# Mutating a minibinder against a Nocardia ester cyclase

The target is an ester cyclase from Nocardia, or possibly one domain of it: MTTVDHRDPDMSSRTVLRGPATDPVVRAKILGVLAVSLLDHGTIDDFATIIAPQAVNRPGDYAPPACRATGPGAVYATSMWLRRTFSDLKWTIRALSADESRVVVRADMTGRHTSDLVLHGDDGLPCRTLRASNLRFTVTRTYRLRISDARIIERSVDFGELGPE

The starting design is a helical minibinder of 91 residues: MTEEEKELLETLRDLAHFMSLIMGDKGFAEYMEKQINRIKNLEDLKKGEKYLREMAEIYDEIQIARISGDKEKKKKLEKEFKKVEKKIEKL

The predicted pose of the binder on its target:
Amino acid sequence: MTTVDHRDPDMSSRTVLRGPATDPVVRAKILGVLAVSLLDHGTIDDFATIIAPQAVNRPGDYAPPACRATGPGAVYATSMWLRRTFSDLKWTIRALSADESRVVVRADMTGRHTSDLVLHGDDGLPCRTLRASNLRFTVTRTYRLRISDARIIERSVDFGELGPE
Amino acid sequence: MTEEEKELLETLRDLAHFMSLIMGDKGFAEYMEKQINRIKNLEDLKKGEKYLREMAEIYDEIQIARISGDKEKKKKLEKEFKKVEKKIEKL
Repeated sequence: MTTVDHRDPDMSSRTVLRGPATDPVVRAKILGVLAVSLLDHGTIDDFATIIAPQAVNRPGDYAPPACRATGPGAVYATSMWLRRTFSDLKWTIRALSADESRVVVRADMTGRHTSDLVLHGDDGLPCRTLRASNLRFTVTRTYRLRISDARIIERSVDFGELGPE
Repeated sequence: MTEEEKELLETLRDLAHFMSLIMGDKGFAEYMEKQINRIKNLEDLKKGEKYLREMAEIYDEIQIARISGDKEKKKKLEKEFKKVEKKIEKL
């Protein structure tokens, strides 16, 4: 045994999330909690920890083009779009169900509409702007995630980030 | 109508569209549009706008009570909503 390889680097226990002893269902639940809880404060590096590089992000209608791309950048862009538009954003998780490869998170999203909301069409171009209304809101969102190799490979939200038109 | 009043009406219409979009309540958004069309013809448009915003804020509180299952708070808030509704109807 060489000094470097007394341990396989991918077998070292760095975090509970990726350790070999972590129950896959518990890991999936942690990923689901993080995928939602990071939306109001996460950095690009935070999302890169949980989102696979080529993950599919499905933010629904009206999202900016960057949100419809792939990987952690698309999820981060989604988070930033919501954070730039709404103040006092908070997600409260109400239900969580998972198996080792899929997670469903139901959460309340609360915020206040304090910046202009720019809606983007299917062509990726701005199509409507709603002036900041200053209205406080509370809505329910359901997030669906697919998990592979301890990372999210697909993220969608029922009826989109802004809901159905 | 003054420029301030025109801007106020435009922001109320955007508010109604936002409520329809993010809250998914087309019926309440249509109600708001109806009230906006009525208040634009009133002498005291600012008071009409104030009451409409109060109703929208109470409506959000009703949704919170509904989601949490607090039936008593929901009923109390519905009564408060009707009180504000009566005020705007008297304008």

The site lies mostly on the target's strands and nearby loops. It mixes nonpolar residues such as Leu130, Leu135 and Phe137 with the charged Arg128, Arg131 and Arg136. The binder faces it with helices 1 and 3.

Every structure and outcome here is a prediction, with no experimental measurement behind it. Each round mutates the current lead, initially the starting design, and is compared against it.

## Round 1: E7K and L15Q

Bearing E7K and L15Q, the binder is predicted to bind far less strongly. Both sit in helix 1, where Glu7 has no stable contact and Leu15 rests against target Ser133. The variant cannot be placed reliably on the target. Extra positive charge near arginines or the loss of a nonpolar side chain could be responsible, but the pair cannot be separated. Both are dropped.

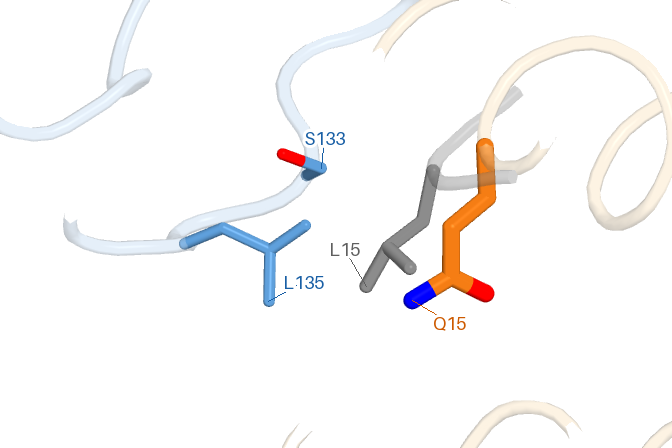
L15Q beside target Ser133 and Leu135, with the old side chain gray, the new one orange and target residues blue. These views use one predicted model apiece and draw its polar contacts as dashes; the description keeps to bonds found in a majority of the models.

## Round 2: E61R

E61R is modelled as an affinity-neutral change. Glu61, in helix 3, forms a salt bridge with target Arg136, while the replacement arginine finds no lasting partner. That bridge seems dispensable, perhaps because binder Asp60 also pairs with Arg136. The lead is unchanged.

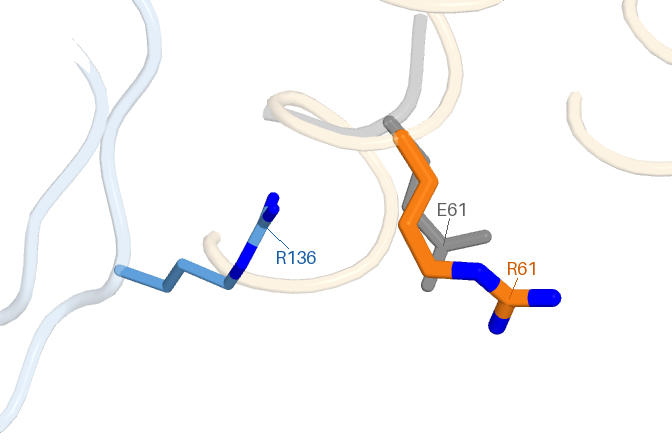
E61R with target Arg136.

## Round 3: D14N

If you make D14N, predicted binding drops sharply. In helix 1, Asp14 forms a salt bridge with target Arg128, lies against Leu130 and Arg131, and hydrogen-bonds to the Arg131 backbone. Asparagine retains only the packing with Arg131. Nearby, binder Leu15 loses target Ser133 and binder Phe18 loses target Leu117.

Asparagine is nearly the same size as aspartate, so the missing negative charge is the likely cause. Asp14 stays.

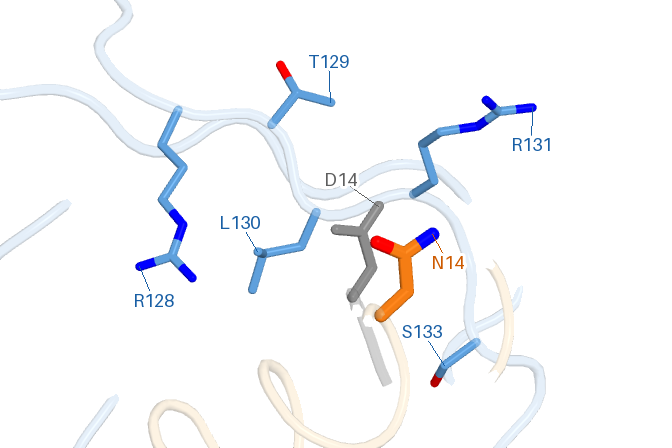
D14N among target Arg128, Leu130 and Arg131.

## Round 4: L21V

The L21V variant loses predicted affinity. Leu21 reaches from helix 1 to target Tyr62, Leu119, Leu162 and Glu165, whereas valine touches only Tyr62. Binder Leu15 also slips off target Ser133. The shorter side chain probably cannot span this patch, and the lead keeps leucine.

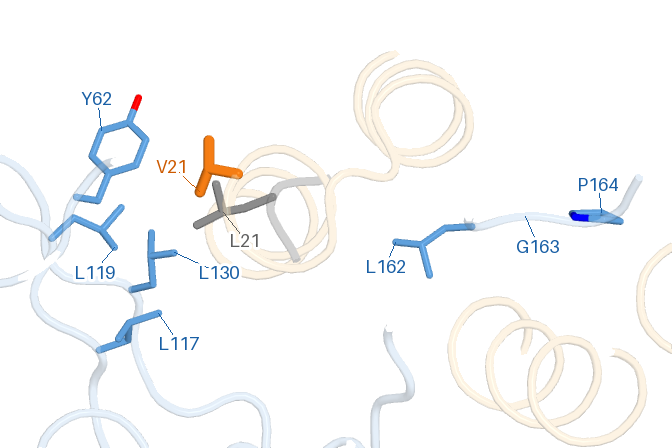
L21V near target Tyr62, Leu119 and Leu162.

## Round 5: D60E and E61F

The likely effect of D60E with E61F is that binding gets neither stronger nor weaker. In helix 3, Asp60 pairs with target Arg136, touches Phe137 and hydrogen-bonds to the Thr138 backbone. Glu60 instead lies against Arg136 and Phe137 and bonds to the Phe137 backbone. Phe61 makes no stable contact.

Both positions give up their salt bridges to Arg136, suggesting that charge pairing matters little here. Neither mutation is kept.

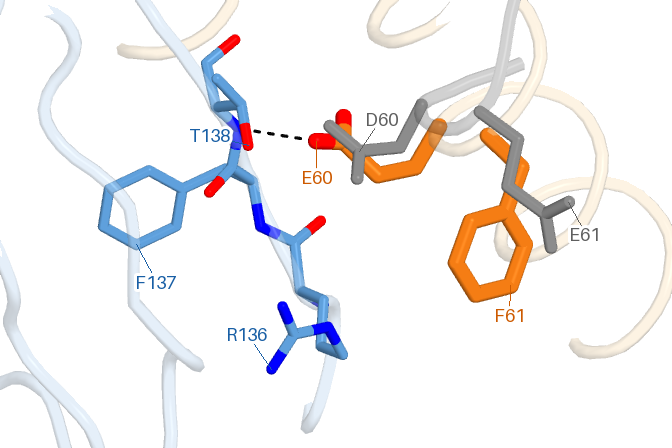
D60E and E61F alongside target Arg136, Phe137 and Thr138.

## Round 6: D14M and E57W

With D14M and E57W, the binder is expected to bind much less strongly. Methionine removes the helix 1 carboxylate that holds target Arg128 and the Arg131 backbone. Tryptophan adds bulk in helix 3, where Glu57 only grazes target Leu135. No trustworthy binding arrangement emerges. Losing Asp14 would fit round 3, though the tryptophan may contribute too. Both are discarded.

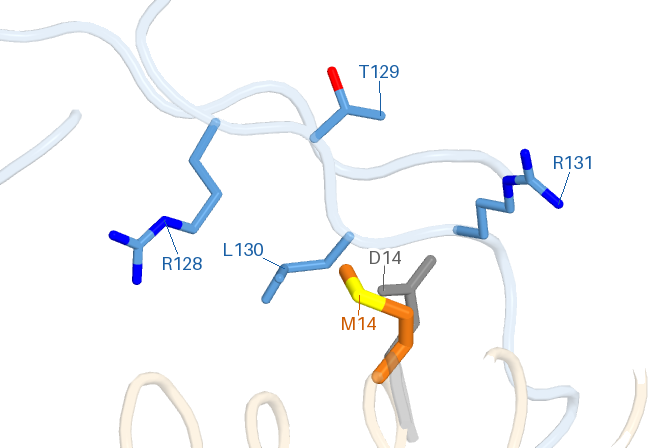
D14M with target Arg128, Leu130 and Arg131.

## Round 7: E10Q

In the modelled complex, E10Q is an affinity-reducing change. Glu10, in helix 1, forms a salt bridge with target Arg131, while glutamine merely rests against it. As at position 14, an amide appears to be a poor substitute for an acid facing these arginines. Glu10 stays.

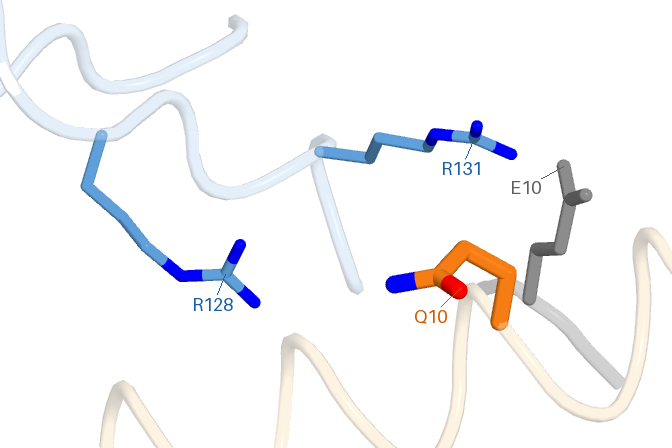
E10Q near target Arg128 and Arg131.

## Round 8: K26P

Make K26P, and computed binding goes up. Neither lysine nor proline at this helix 2 position holds a contact with the target, although binder Ala56 now meets target Leu135. Proline restricts the backbone and may help set the angle between helices, but that is conjecture. This variant becomes the current lead.

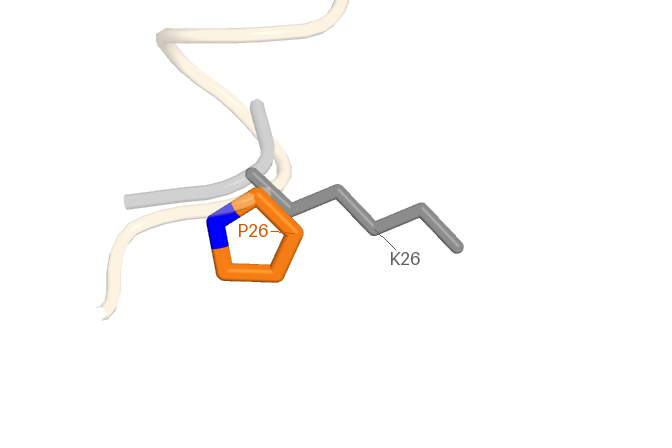
K26P, with no target residue close enough to be drawn.

## Round 9: I22L

The I22L variant is predicted to lose affinity. At the end of helix 1, either side chain sits against target Phe137, Val139 and Leu162, with the binder backbone hydrogen-bonding to Arg141 and Leu162. The contacts therefore don't explain the loss. Isoleucine branches closer to the backbone, which may fit better here, and it is retained.

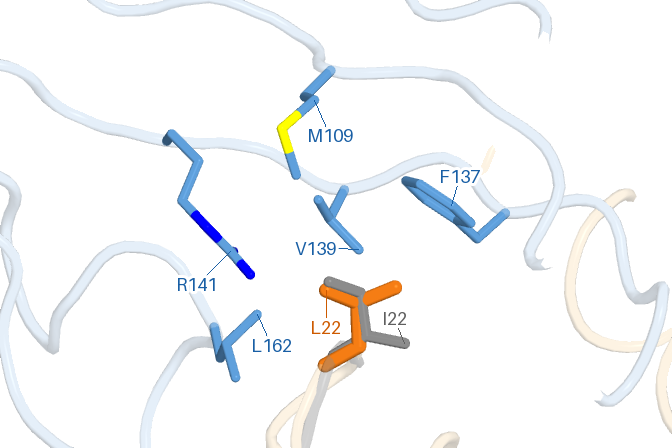
I22L among target Phe137, Val139, Arg141 and Leu162.

## Round 10: I39L

The expected effect of I39L is stronger binding. This loop position has no stable target contact before or after, but helix 1 shifts its packing. Binder Phe18 gains target Leu135, binder Leu21 gains target Leu162, and binder Ile22 gains target Leu117. Meanwhile, Phe18 loses Leu117, and binder Leu15 and Met19 lose target Ser133 and Leu135, respectively.

These trades offer no clear explanation, and the benefit may come through the binder's own fold. I39L joins the lead.

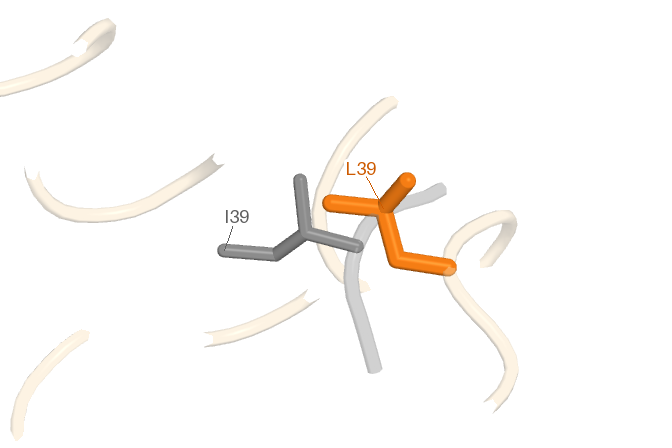
I39L, with no target residue near enough to show.

## Round 11: H17F and E85F

Bearing H17F and E85F, the binder is predicted to bind far more strongly. His17, in helix 1, hydrogen-bonds to target Arg128 and touches it and Leu130. Phenylalanine gives up the bond, keeps the packing and reaches Leu119. Position 85, in helix 4, stays clear of the target.

Elsewhere, the backbone of binder Arg13 bonds to target Arg128, and binder Phe18 regains target Leu117. Binder Ile22 trades target Leu117 and Leu162 for Val139, and binder Leu21 loses target Leu119.

A nonpolar ring plausibly suits the leucines around position 17, but neither mutation is tested alone, so the gain belongs to the pair. Both are carried forward.

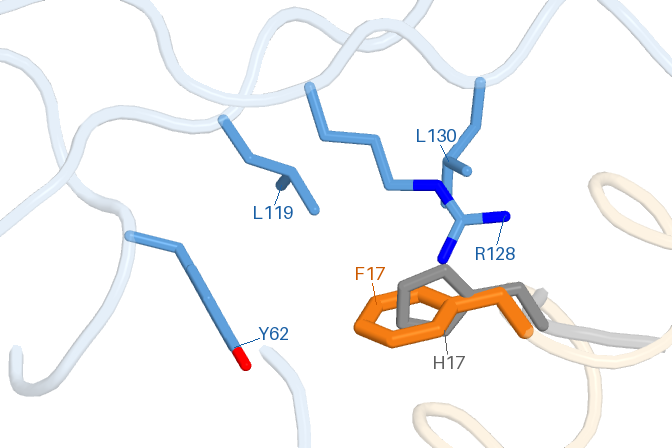
H17F beside target Leu119, Arg128 and Leu130.

## Round 12: F17M

F17M comes out as affinity-neutral in the prediction. Methionine keeps phenylalanine's contacts with target Arg128 and Leu130 but misses Leu119, which binder Leu21 picks up. A sizeable nonpolar side chain seems sufficient here, aromatic or not. The lead keeps Phe17.

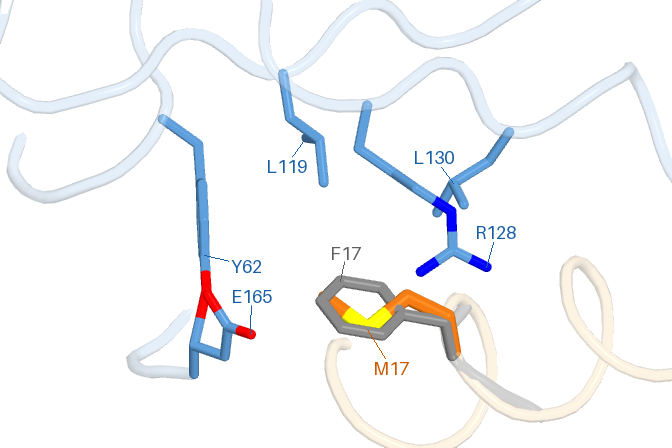
F17M with target Leu119, Arg128 and Leu130.

## Round 13: I64V

If you make I64V, predicted binding stays put. Isoleucine and valine alike only brush target Thr138 from helix 3, so trimming the side chain probably removes little of use. The mutation is not adopted.

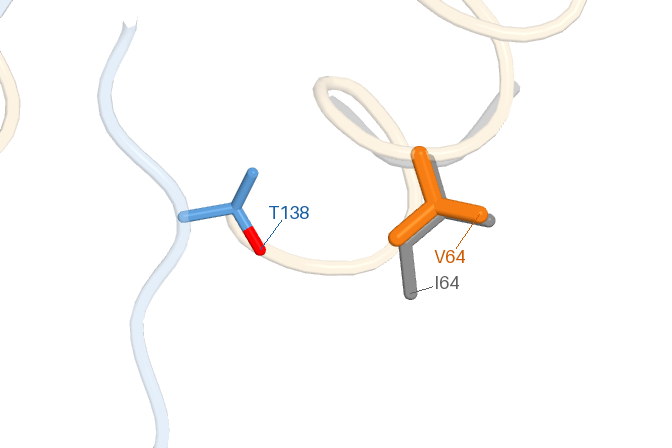
I64V next to target Thr138.

## Round 14: E33D

The E33D variant keeps its computed affinity. This mutation shortens a helix 2 side chain while preserving its charge, and neither version settles against the target. The lead stands.

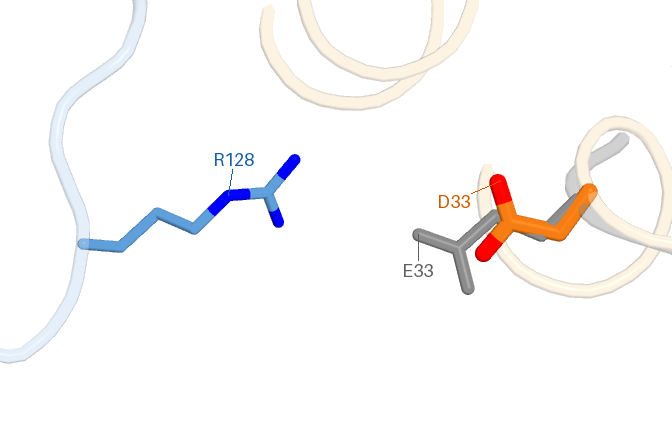
E33D with target Arg128.

## Round 15: E7A and I22T

E7A with I22T is expected to leave binding about as strong as before. In the current lead, Glu7 forms a salt bridge with target Arg131, which alanine hardly reaches. Thr22 keeps isoleucine's contacts with target Phe137 and Val139, and binder Pro26 gains target Pro164.

Threonine shares isoleucine's branching near the backbone, which leucine lacks, so shape may matter most at position 22. The two mutations could also offset each other. Neither is kept.

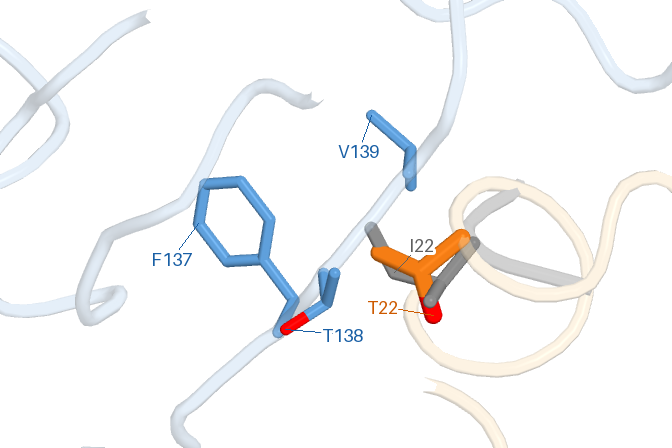
I22T against target Phe137 and Val139.

## Round 16: D60L

With D60L, the binder's predicted strength is essentially unchanged. Leucine preserves Asp60's packing against target Arg136 and Phe137, but drops the Arg136 salt bridge and the hydrogen bonds to Thr138. Binder Arg13 and Gln63 also lose target Arg128 and Thr138, respectively. As in round 5, packing seems enough at position 60. Asp60 remains.

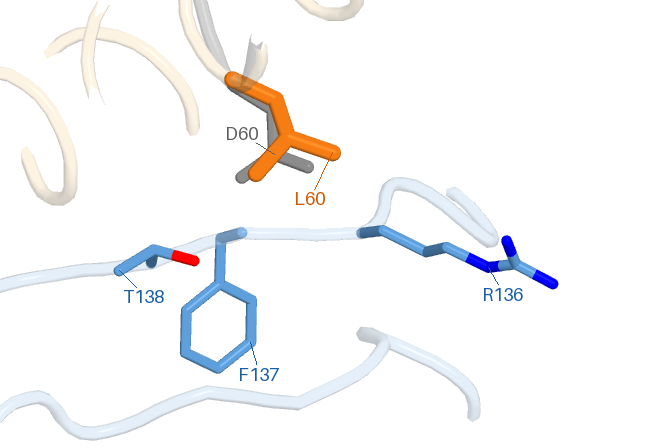
D60L beside target Arg136, Phe137 and Thr138.

## The final design

The best design comes from round 11 and carries H17F, K26P, I39L and E85F. It is predicted to bind far more strongly than the start, with a confidently modelled interface.

Its sequence is: MTEEEKELLETLRDLAFFMSLIMGDPGFAEYMEKQINRLKNLEDLKKGEKYLREMAEIYDEIQIARISGDKEKKKKLEKEFKKVFKKIEKL

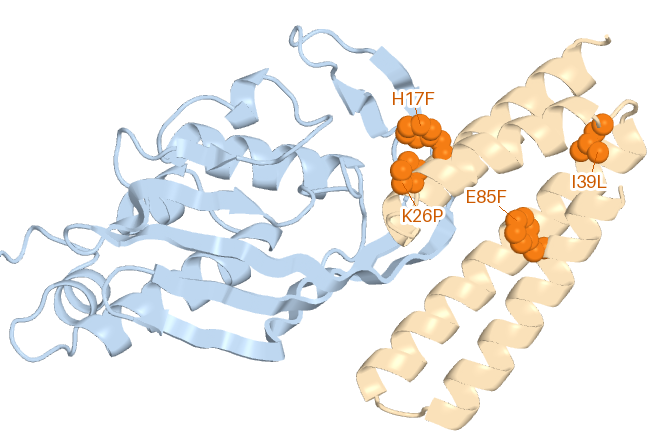
The final complex, with the target pale blue, the binder pale orange and side chains that differ from the start as orange spheres.

## What this target wants

The predictions favor acidic side chains at binder positions 10 and, above all, 14, facing target Arg128 and Arg131. Even the matching amides are best avoided.

Further along helix 1, they favor nonpolar packing: phenylalanine or methionine at 17 against target Arg128 and Leu130, leucine over valine at 21, and isoleucine over leucine at 22, where threonine may also serve. Binder Phe18 nestles among target Phe86, His113, Leu117, Leu130, Leu135 and Phe137, although it is never mutated. Combining Lys7 with Gln15 is disfavored.

Helix 3 looks more forgiving at positions 60, 61 and 64, and its salt bridges to target Arg136 appear optional. Away from the interface, the predictions favor Pro26 and Leu39, with Phe85 supported only alongside Phe17.